# Designing a Helical Binder Against a DUF6894 Domain

The target was a DUF6894 domain-containing protein from Sphingomonadales, and the binder was a 71-residue minibinder made of helices.

Target sequence: MPHFYFHFENQGVQVKDEHGLQLPDAEAAWYQAVRSARDLIRAERTIGCGWSGQWVQIEDEGGVPVDRIPLEEIARYAGGV

Starting binder sequence: QSEEEARRAILRRIVLGRMLALLLKKAAERGKSEEAVEEAIERLARVIEESDDVEEMVRSARRVLEEFLRQ

This is the structural model for those sequences.
């Protein structure tokens, strides 16, 4: 089962995920990361933090980019519709 | 139930990364010692791992950060 890494990025500076997680494929990794991001954004809405320039970068075991999740856009989408 | 475990694991990684980025930025602005920063990072990681839901996780992590900044 493939291993994926979920790095947090703010303004181009990353905090690396050192553990990773086994998931069936890249689509599963993307789906679960979006779910997690939505949960976090909803929980943090009361603290007034901006989401600009913040991403979740998904990479495989070789460090190859798999997907990239824009937290600002997710926050707008969850809030708008 | 492995989907919910995956979601929770990823959530912890994202929360840790976000709170760590914020902690490091604020520590630099306040001139905190390396020892104080390292201790705060360990506390932050611990409360995130021990939390069972996202609201408690965020609340606990934020409390660690606030206490750290008041020192």
């Amino acid at each position: 089962m493939p291993h994926f890494y979920f790095h947090f990025e703010n303004q181009g500076v990353q905090v690396k995920d050192e553990h990773g997680l086994q998931l069936p494929d890249a689509e599963a990794a993307w789906y679960q990361a979006v779910r997690s991001a939505r949960d976090l954004i909803r929980a943090e809405r009361t603290i007034g933090c901006g989401w600009s320039g913040q991403w979740v970068q998904i990479e495989d075991e070789g460090g190859v980019p798999v997907d990239r999740i824009p937290l600002e856009e997710i926050a707008r989408y969850a809030g708008g519709v | 139930q492995s989907e919910e475990e995956a979601r929770r694991a990823i959530l912890r990684r994202i929360v840790l990364g976000r709170m760590l980025a914020l902690l490091l930025k604020k520590a630099a602005e306040r001139g905190k010692s390396e020892e104080a920063v390292e201790e705060a990072i360990e506390r932050l990681a611990r409360v995130i791992e021990e939390s069972d839901d996202v609201e408690e996780m965020v609340r606990s992590a934020r409390r660690v950060l606030e206490e750290f900044l008041r020192q």

## The site

The site on the target combined three kinds of surface. One helix offered Gln32, Ala33, Arg35, Ser36, Asp39, Leu40, Ala43 and Glu44. Neighboring strands supplied Phe6, Phe8, Val15, Gln54 and Val56, and loops added Asp17, His19, Gly20, Leu21 and Trp51. The surface was therefore greasy in places, with charges of both signs around it.

The binder met it mostly through its helix 1. Ile10, Leu11 and Ile14 lay against the target's helix, Arg13 paired with the target's Asp17, and Arg18 paired with its Glu44. Helix 3 added lighter contacts through Val54, Glu55 and Val58.

Every structure and every verdict on binding below was computed, not measured in a laboratory. Each mutant was compared with the baseline, the best design up to that point.

## Arg7Glu

Variant Arg7Glu was predicted to be destabilizing for binding, so the baseline stayed as it was. The binder's Arg7 had formed a salt bridge with the target's Asp39, although it also sat near Arg35, another positive charge. Glu7 reversed the picture: it paired with Arg35 but now faced Asp39, and the backbone hydrogen bond to Ser36 was lost. Repulsion from Asp39 probably cost more than the new pairing returned.

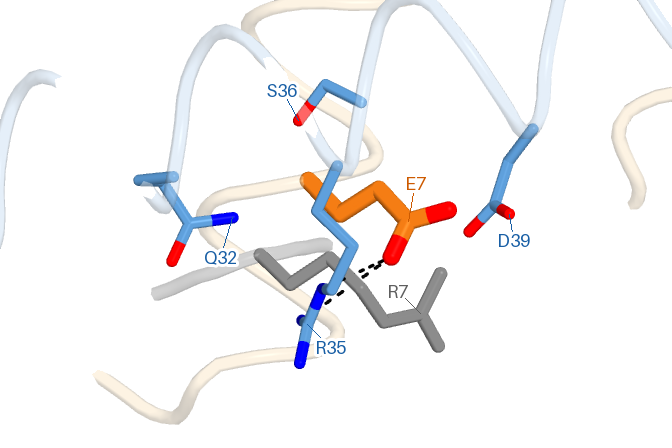
Arg7Glu on the binder, with the target's Gln32, Arg35, Ser36 and Asp39; the old side chain is gray, the new one orange and the target's residues blue. Throughout, dashed lines are the polar contacts of just the one model drawn; the text goes by what most predictions agree on, which may be fewer bonds.

## Arg7His

Per the model, Arg7His probably boosted affinity for the target, and the swap was carried forward. His7 kept the backbone hydrogen bond to Ser36 and its contact with Arg35, and exchanged the salt bridge to Asp39 for a hydrogen bond. Elsewhere, the binder's Glu3 gained a hydrogen bond to Gln32. A likely reason is that histidine, usually neutral, eased the crowding of positive charge near Arg35.

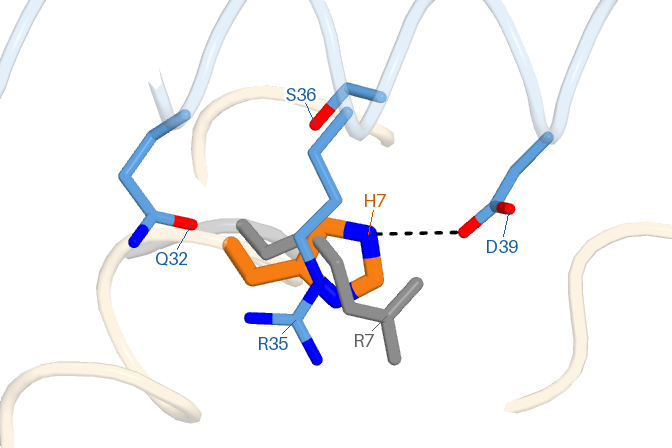
Arg7His on the binder, with the target's Gln32, Arg35, Ser36 and Asp39.

## Ile14Phe with Gly17Ala

For Ile14Phe plus Gly17Ala, the predicted effect was strongly unfavorable for binding; the baseline was kept. Ile14 had rested on the target's Val56. Phe14 reached Ala33, Ser36 and Ala37 as well, while Ala17 settled against Phe8 and Val15, which Gly17 had only grazed. Yet Leu11 lost its backbone hydrogen bond to Ser36, and Ala9 lost Leu21. The added bulk may have shifted helix 1, but the pair could not show which swap mattered.

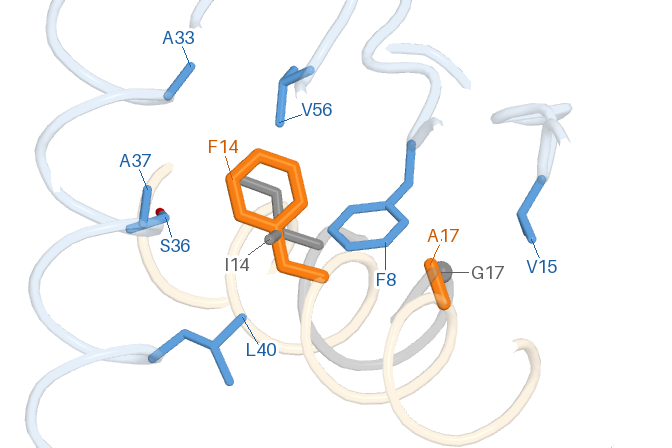
Ile14Phe and Gly17Ala on the binder, with the target's Phe8, Val15, Ala33, Ser36, Ala37, Leu40 and Val56.

## Ile10Gln with Arg18Gln

Ile10Gln and Arg18Gln went in together, and the predicted affinity flag read DOWN, by a wide margin. The baseline did not change. Arg18 had bridged to the target's Glu44 and lain against Phe8, Leu40 and Trp51. Gln18 held only the hydrogen bond to Gln54 and otherwise touched Thr46 and Ile47. Gln10 gained a hydrogen bond to Ser36 but gave up Leu21, Gln32 and Ala33. Losing a charge opposite Glu44 was a plausible cause, though the two swaps were not separated here.

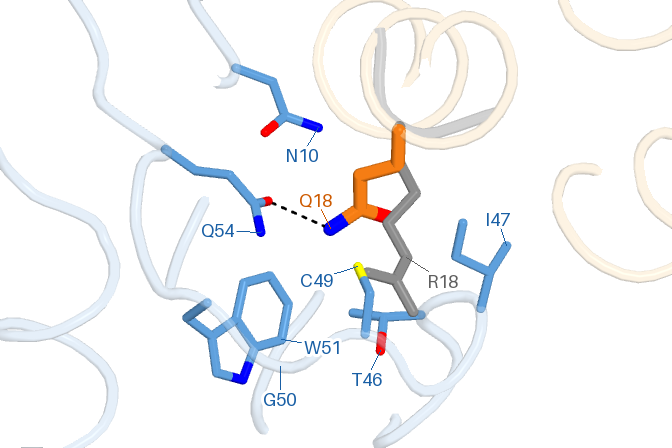
Arg18Gln on the binder, with the old binder laid onto the new pose and the target's Asn10, Thr46, Ile47, Cys49, Gly50, Trp51 and Gln54.

## Gly17His with Leu20Met

The mutant with Gly17His and Leu20Met was predicted to be destabilizing for binding, and neither swap was kept. Met20 held the same contact with the target's Val15 that Leu20 had made. His17 met Val15 and Asp17 but no longer Phe8, and Arg18 lost its contact with Leu40. A large side chain replacing glycine, which has none, may have disturbed the fit, but Leu20Met could not be ruled out.

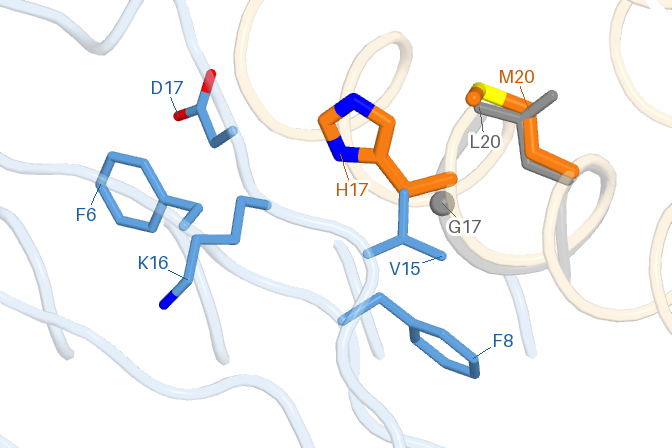
Gly17His and Leu20Met on the binder, with the target's Phe6, Phe8, Val15, Lys16 and Asp17.

## Leu11Phe

Per the model, Leu11Phe probably lowered affinity for the target, and the baseline held. Leu11 had touched Ser36 and formed a backbone hydrogen bond to it. Phe11 spread over Ser36, Asp39 and Leu40, but that hydrogen bond vanished, and Val54 on helix 3 let go of Asp39 and Ala43. The larger ring probably did not fit without displacing its surroundings.

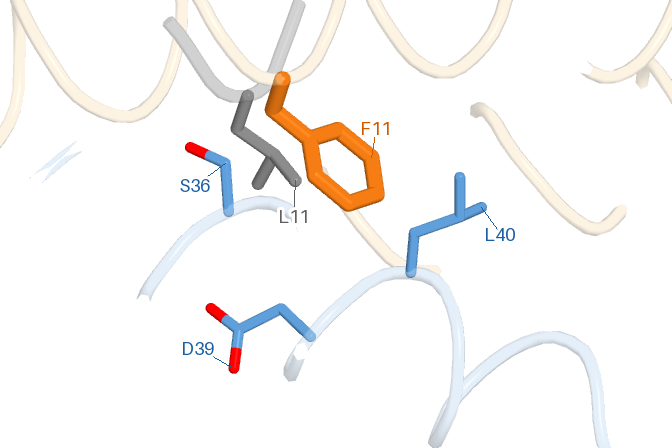
Leu11Phe on the binder, with the target's Ser36, Asp39 and Leu40.

## Ile14Phe alone

Ile14Phe, now without a partner, had a predicted effect that was unfavorable for binding; isoleucine stayed. Phe14 touched Phe8, Ser36, Ala37 and Leu40 besides Val56. In exchange, the backbone hydrogen bond from Leu11 to Ser36 was lost, as was the one from Glu3 to Gln32. This mutant isolated the swap: extra aromatic surface did not pay here, probably because the side chain was too large.

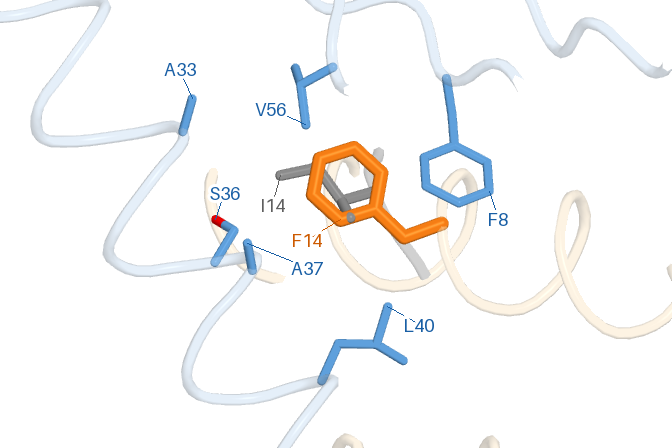
Ile14Phe on the binder, with the target's Phe8, Ala33, Ser36, Ala37, Leu40 and Val56.

## Arg18Asn

For Arg18Asn, the predicted affinity flag was DOWN again, and the drop was large. The baseline stood. Asn18 still touched Phe8 and Leu40 and kept a hydrogen bond to Gln54, but it lost the salt bridge to Glu44 and the contact with Trp51. Asparagine is shorter and uncharged, which probably explains the loss. With only one residue changed, this was clearer evidence for Arg18 than the earlier double mutant.

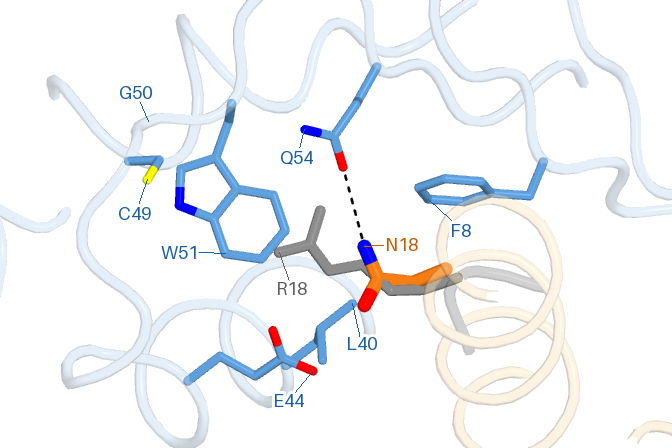
Arg18Asn on the binder, with the target's Phe8, Leu40, Glu44, Cys49, Gly50, Trp51 and Gln54.

## Ile10Thr

Variant Ile10Thr was predicted to be stabilizing for binding, and it joined the baseline. Thr10 kept Phe6 and Gln32 but gave up Leu21 and Ala33. Two hydrogen bonds also disappeared, one from Glu3 to Gln32 and one from the backbone of His7 to Ser36. The contacts alone would have suggested a poorer binder, so they did not explain the gain.

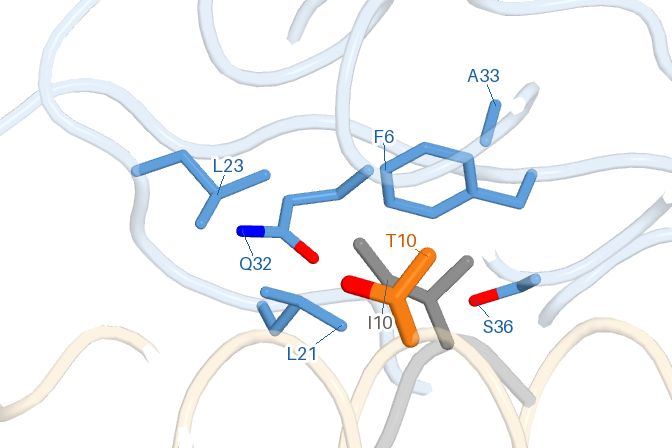
Ile10Thr on the binder, with the target's Phe6, Leu21, Leu23, Gln32, Ala33 and Ser36.

## Leu22Lys

Per the model, Leu22Lys probably did not alter affinity for the target, and leucine was retained. Leu22, on helix 1, had no lasting contact with the target. Lys22 formed a salt bridge with Glu44, the residue already paired with Arg18. A second positive charge there may simply have been redundant.

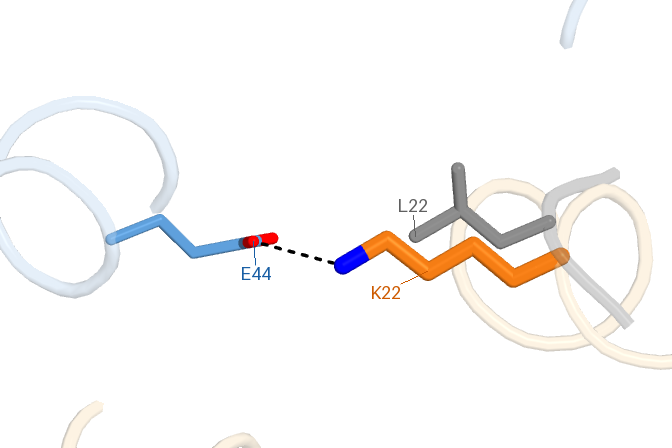
Leu22Lys on the binder, with the target's Glu44.

## His7Ala with Leu11Asp

Together, His7Ala and Leu11Asp had a predicted effect that was highly unfavorable for binding, so the baseline was untouched. Ala7 lost both Arg35 and the hydrogen bond to Asp39, and only brushed Leu21. Asp11 still formed a hydrogen bond to Ser36, but Leu11's packing there was gone. Putting a charge in place of a greasy side chain was a likely part of the problem; the share due to His7Ala remained unknown.

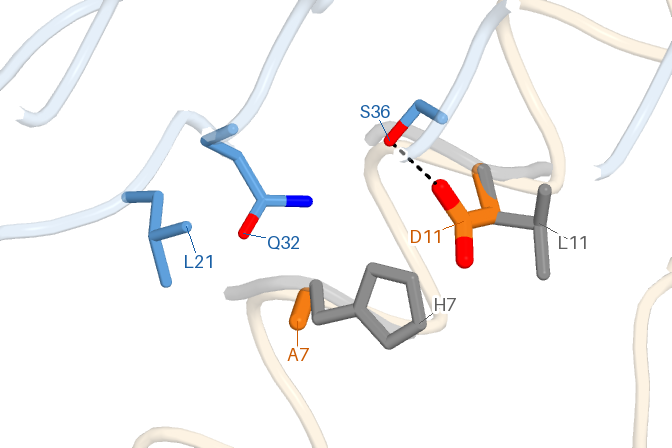
His7Ala and Leu11Asp on the binder, with the old binder laid onto the new pose and the target's Leu21, Gln32 and Ser36.

## Ala9Phe with Thr10Val

With Ala9Phe and Thr10Val combined, the predicted affinity flag came back DOWN, and the baseline remained. Phe9 covered Asp17, His19, Gly20 and Leu21, where Ala9 had merely grazed Leu21. Val10 kept Phe6 and Gln32 and added Ser36. Contacts increased, yet the forecast worsened, so the contacts did not account for it. Nor did the pair reveal which swap was responsible.

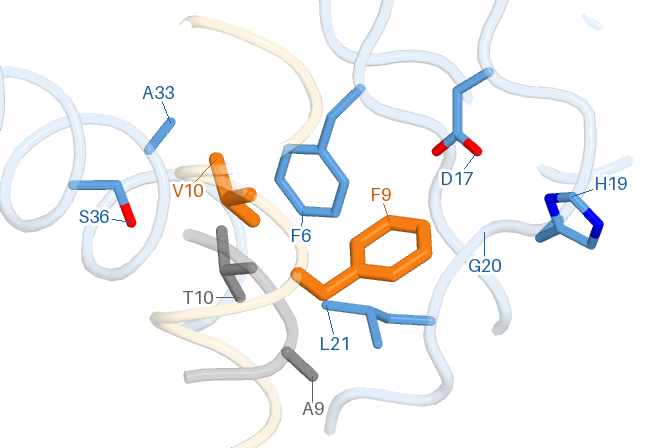
Ala9Phe and Thr10Val on the binder, with the target's Phe6, Asp17, His19, Gly20, Leu21, Ala33 and Ser36.

## Arg13Lys with Lys25Gln

The mutant carrying Arg13Lys and Lys25Gln was predicted to be stabilizing for binding, and both swaps entered the baseline. Lys13 preserved the salt bridge to Asp17, traded contact with His19 for contact with Gly20, and made a hydrogen bond to that glycine's backbone. Gln25 gained a hydrogen bond to Asn10, which Lys25 had scarcely met. Retaining the positive charge opposite Asp17 probably mattered, but the credit could not be divided between the two swaps.

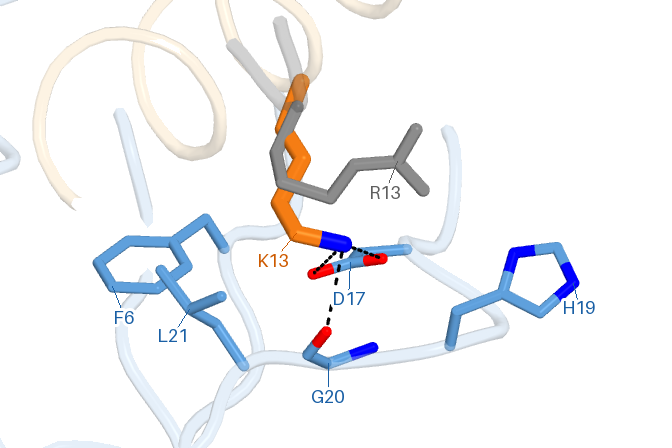
Arg13Lys on the binder, with the target's Phe6, Asp17, His19, Gly20 and Leu21.

## Glu3Asp with Ala61Asp

Per the model, Glu3Asp with Ala61Asp probably lowered affinity for the target, and neither was adopted. Asp3 kept the hydrogen bond to Gln32 and even added a salt bridge to Arg35. Residue 61, on helix 3, had no lasting contact with the target before or after. Nothing in the contacts explained the decline.

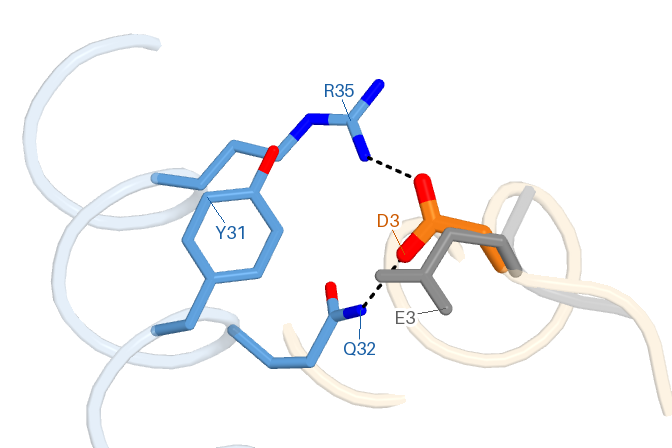
Glu3Asp on the binder, with the target's Tyr31, Gln32 and Arg35.

## Leu22Lys on the updated baseline

Tested again after the baseline had changed, Leu22Lys had a predicted effect that was neutral for binding, and leucine stayed. Leu22 now skimmed Gln54, and Lys22 again paired with Glu44. Meanwhile Gln25 lost its hydrogen bond to Asn10. Redundancy with Arg18 remained a reasonable explanation.

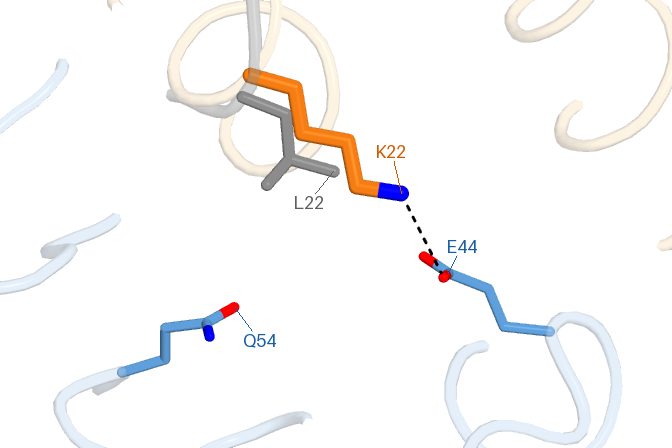
Leu22Lys on the binder, with the target's Glu44 and Gln54.

## Ala40Val

For Ala40Val, the predicted affinity flag was FLAT, and alanine was kept. Residue 40 sat on helix 2, and neither side chain had a lasting contact with the target. With nothing at the interface to alter, little change was to be expected.

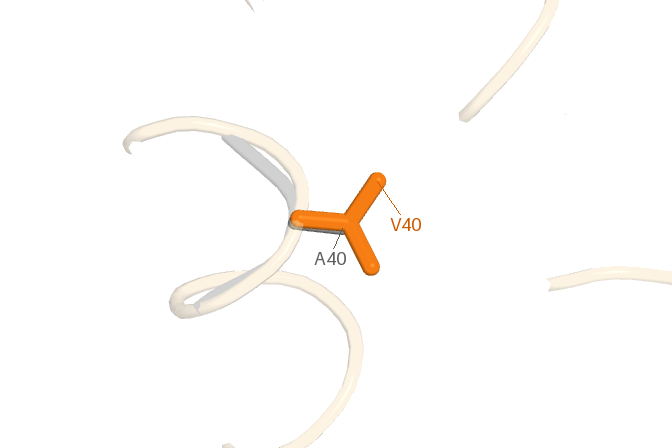
Ala40Val on the binder, with no target residue close enough to be drawn.

## Ile14Phe on the updated baseline

Variant Ile14Phe, tried on the newer baseline, was predicted to be strongly destabilizing for binding, so isoleucine stayed. Ile14 now touched Ala33 and Val56; Phe14 kept both and added Phe6, Ser36 and Ala37. Excess size was again the likeliest reason, since broader contact did not help.

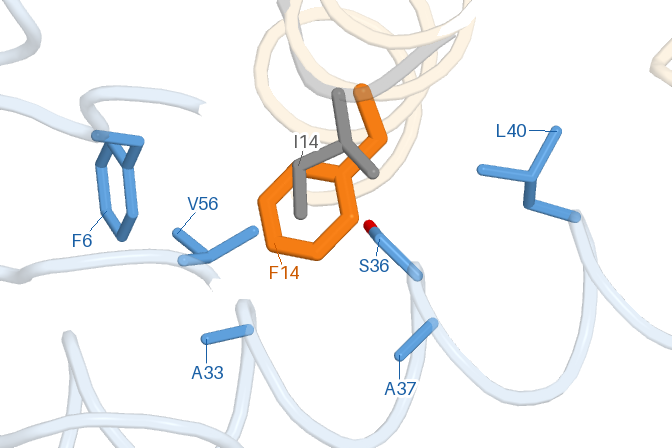
Ile14Phe on the binder, with the target's Phe6, Ala33, Ser36, Ala37, Leu40 and Val56.

## His7Arg

Per the model, His7Arg probably did not alter affinity for the target, and histidine was kept. This swap restored the starting residue. Arg7 still touched Arg35, but with like charges together, and it lost the hydrogen bond to Asp39 and the backbone one to Gln32. Those losses did not register in the prediction, so histidine's earlier advantage seemed to depend on the rest of the design.

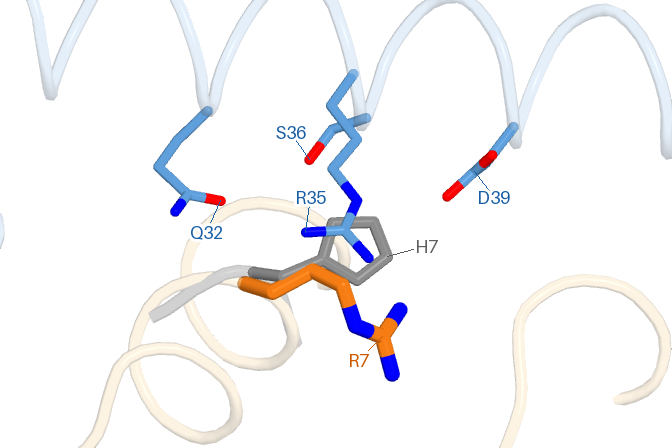
His7Arg on the binder, with the target's Gln32, Arg35, Ser36 and Asp39.

## The final design

The best design was the baseline that carried Arg7His, Ile10Thr, Arg13Lys and Lys25Gln. Its binding was predicted to be far better than that of the start.

Final binder sequence: QSEEEAHRATLRKIVLGRMLALLLQKAAERGKSEEAVEEAIERLARVIEESDDVEEMVRSARRVLEEFLRQ

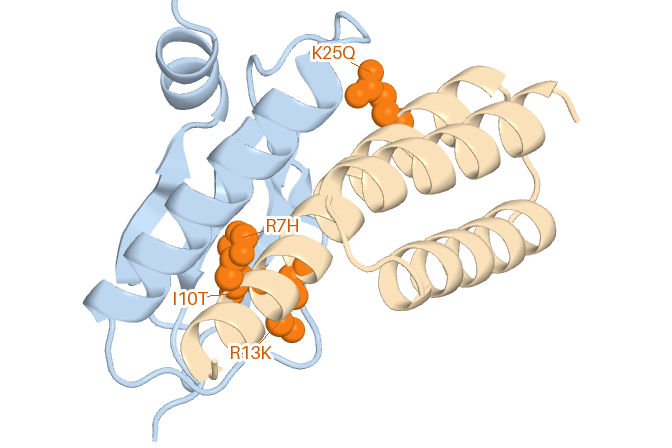
The whole final complex, with the target in pale blue, the binder in pale orange, and the side chains that differ from the start as orange spheres.

## What this target wants from a binder

The predictions favored a binder whose helix 1 carried the interface, with modest side chains in the middle and well-placed charges around them.

Position 18 gave the clearest lesson. It called for a long, positively charged side chain that could pair with the target's Glu44 and reach Trp51; arginine did this, and asparagine alone was much worse. Position 13 favored a positive charge facing Asp17. Lysine served there, though it was tested only alongside Lys25Gln.

Positions 11 and 14 favored medium-sized greasy side chains, leucine and isoleucine. Phenylalanine was worse at both, even where it touched more of the target. Aspartate at position 11 also looked poor, but only in company with His7Ala. Position 10 accepted threonine in place of isoleucine, for reasons the contacts did not show.

Position 7 sat between the target's Arg35 and Asp39. Glutamate was unfavorable there, while histidine and arginine were both workable, their ranking depending on the background. A lysine at position 22 added a salt bridge but no predicted benefit.

The predictions therefore favored avoiding bulky aromatics at positions 11 and 14, negative charge near Asp39, and any loss of the arginine facing Glu44. They also advised caution about large side chains at positions 9 and 17, which were tested only in pairs. Above all, more contacts did not reliably mean a better predicted binder.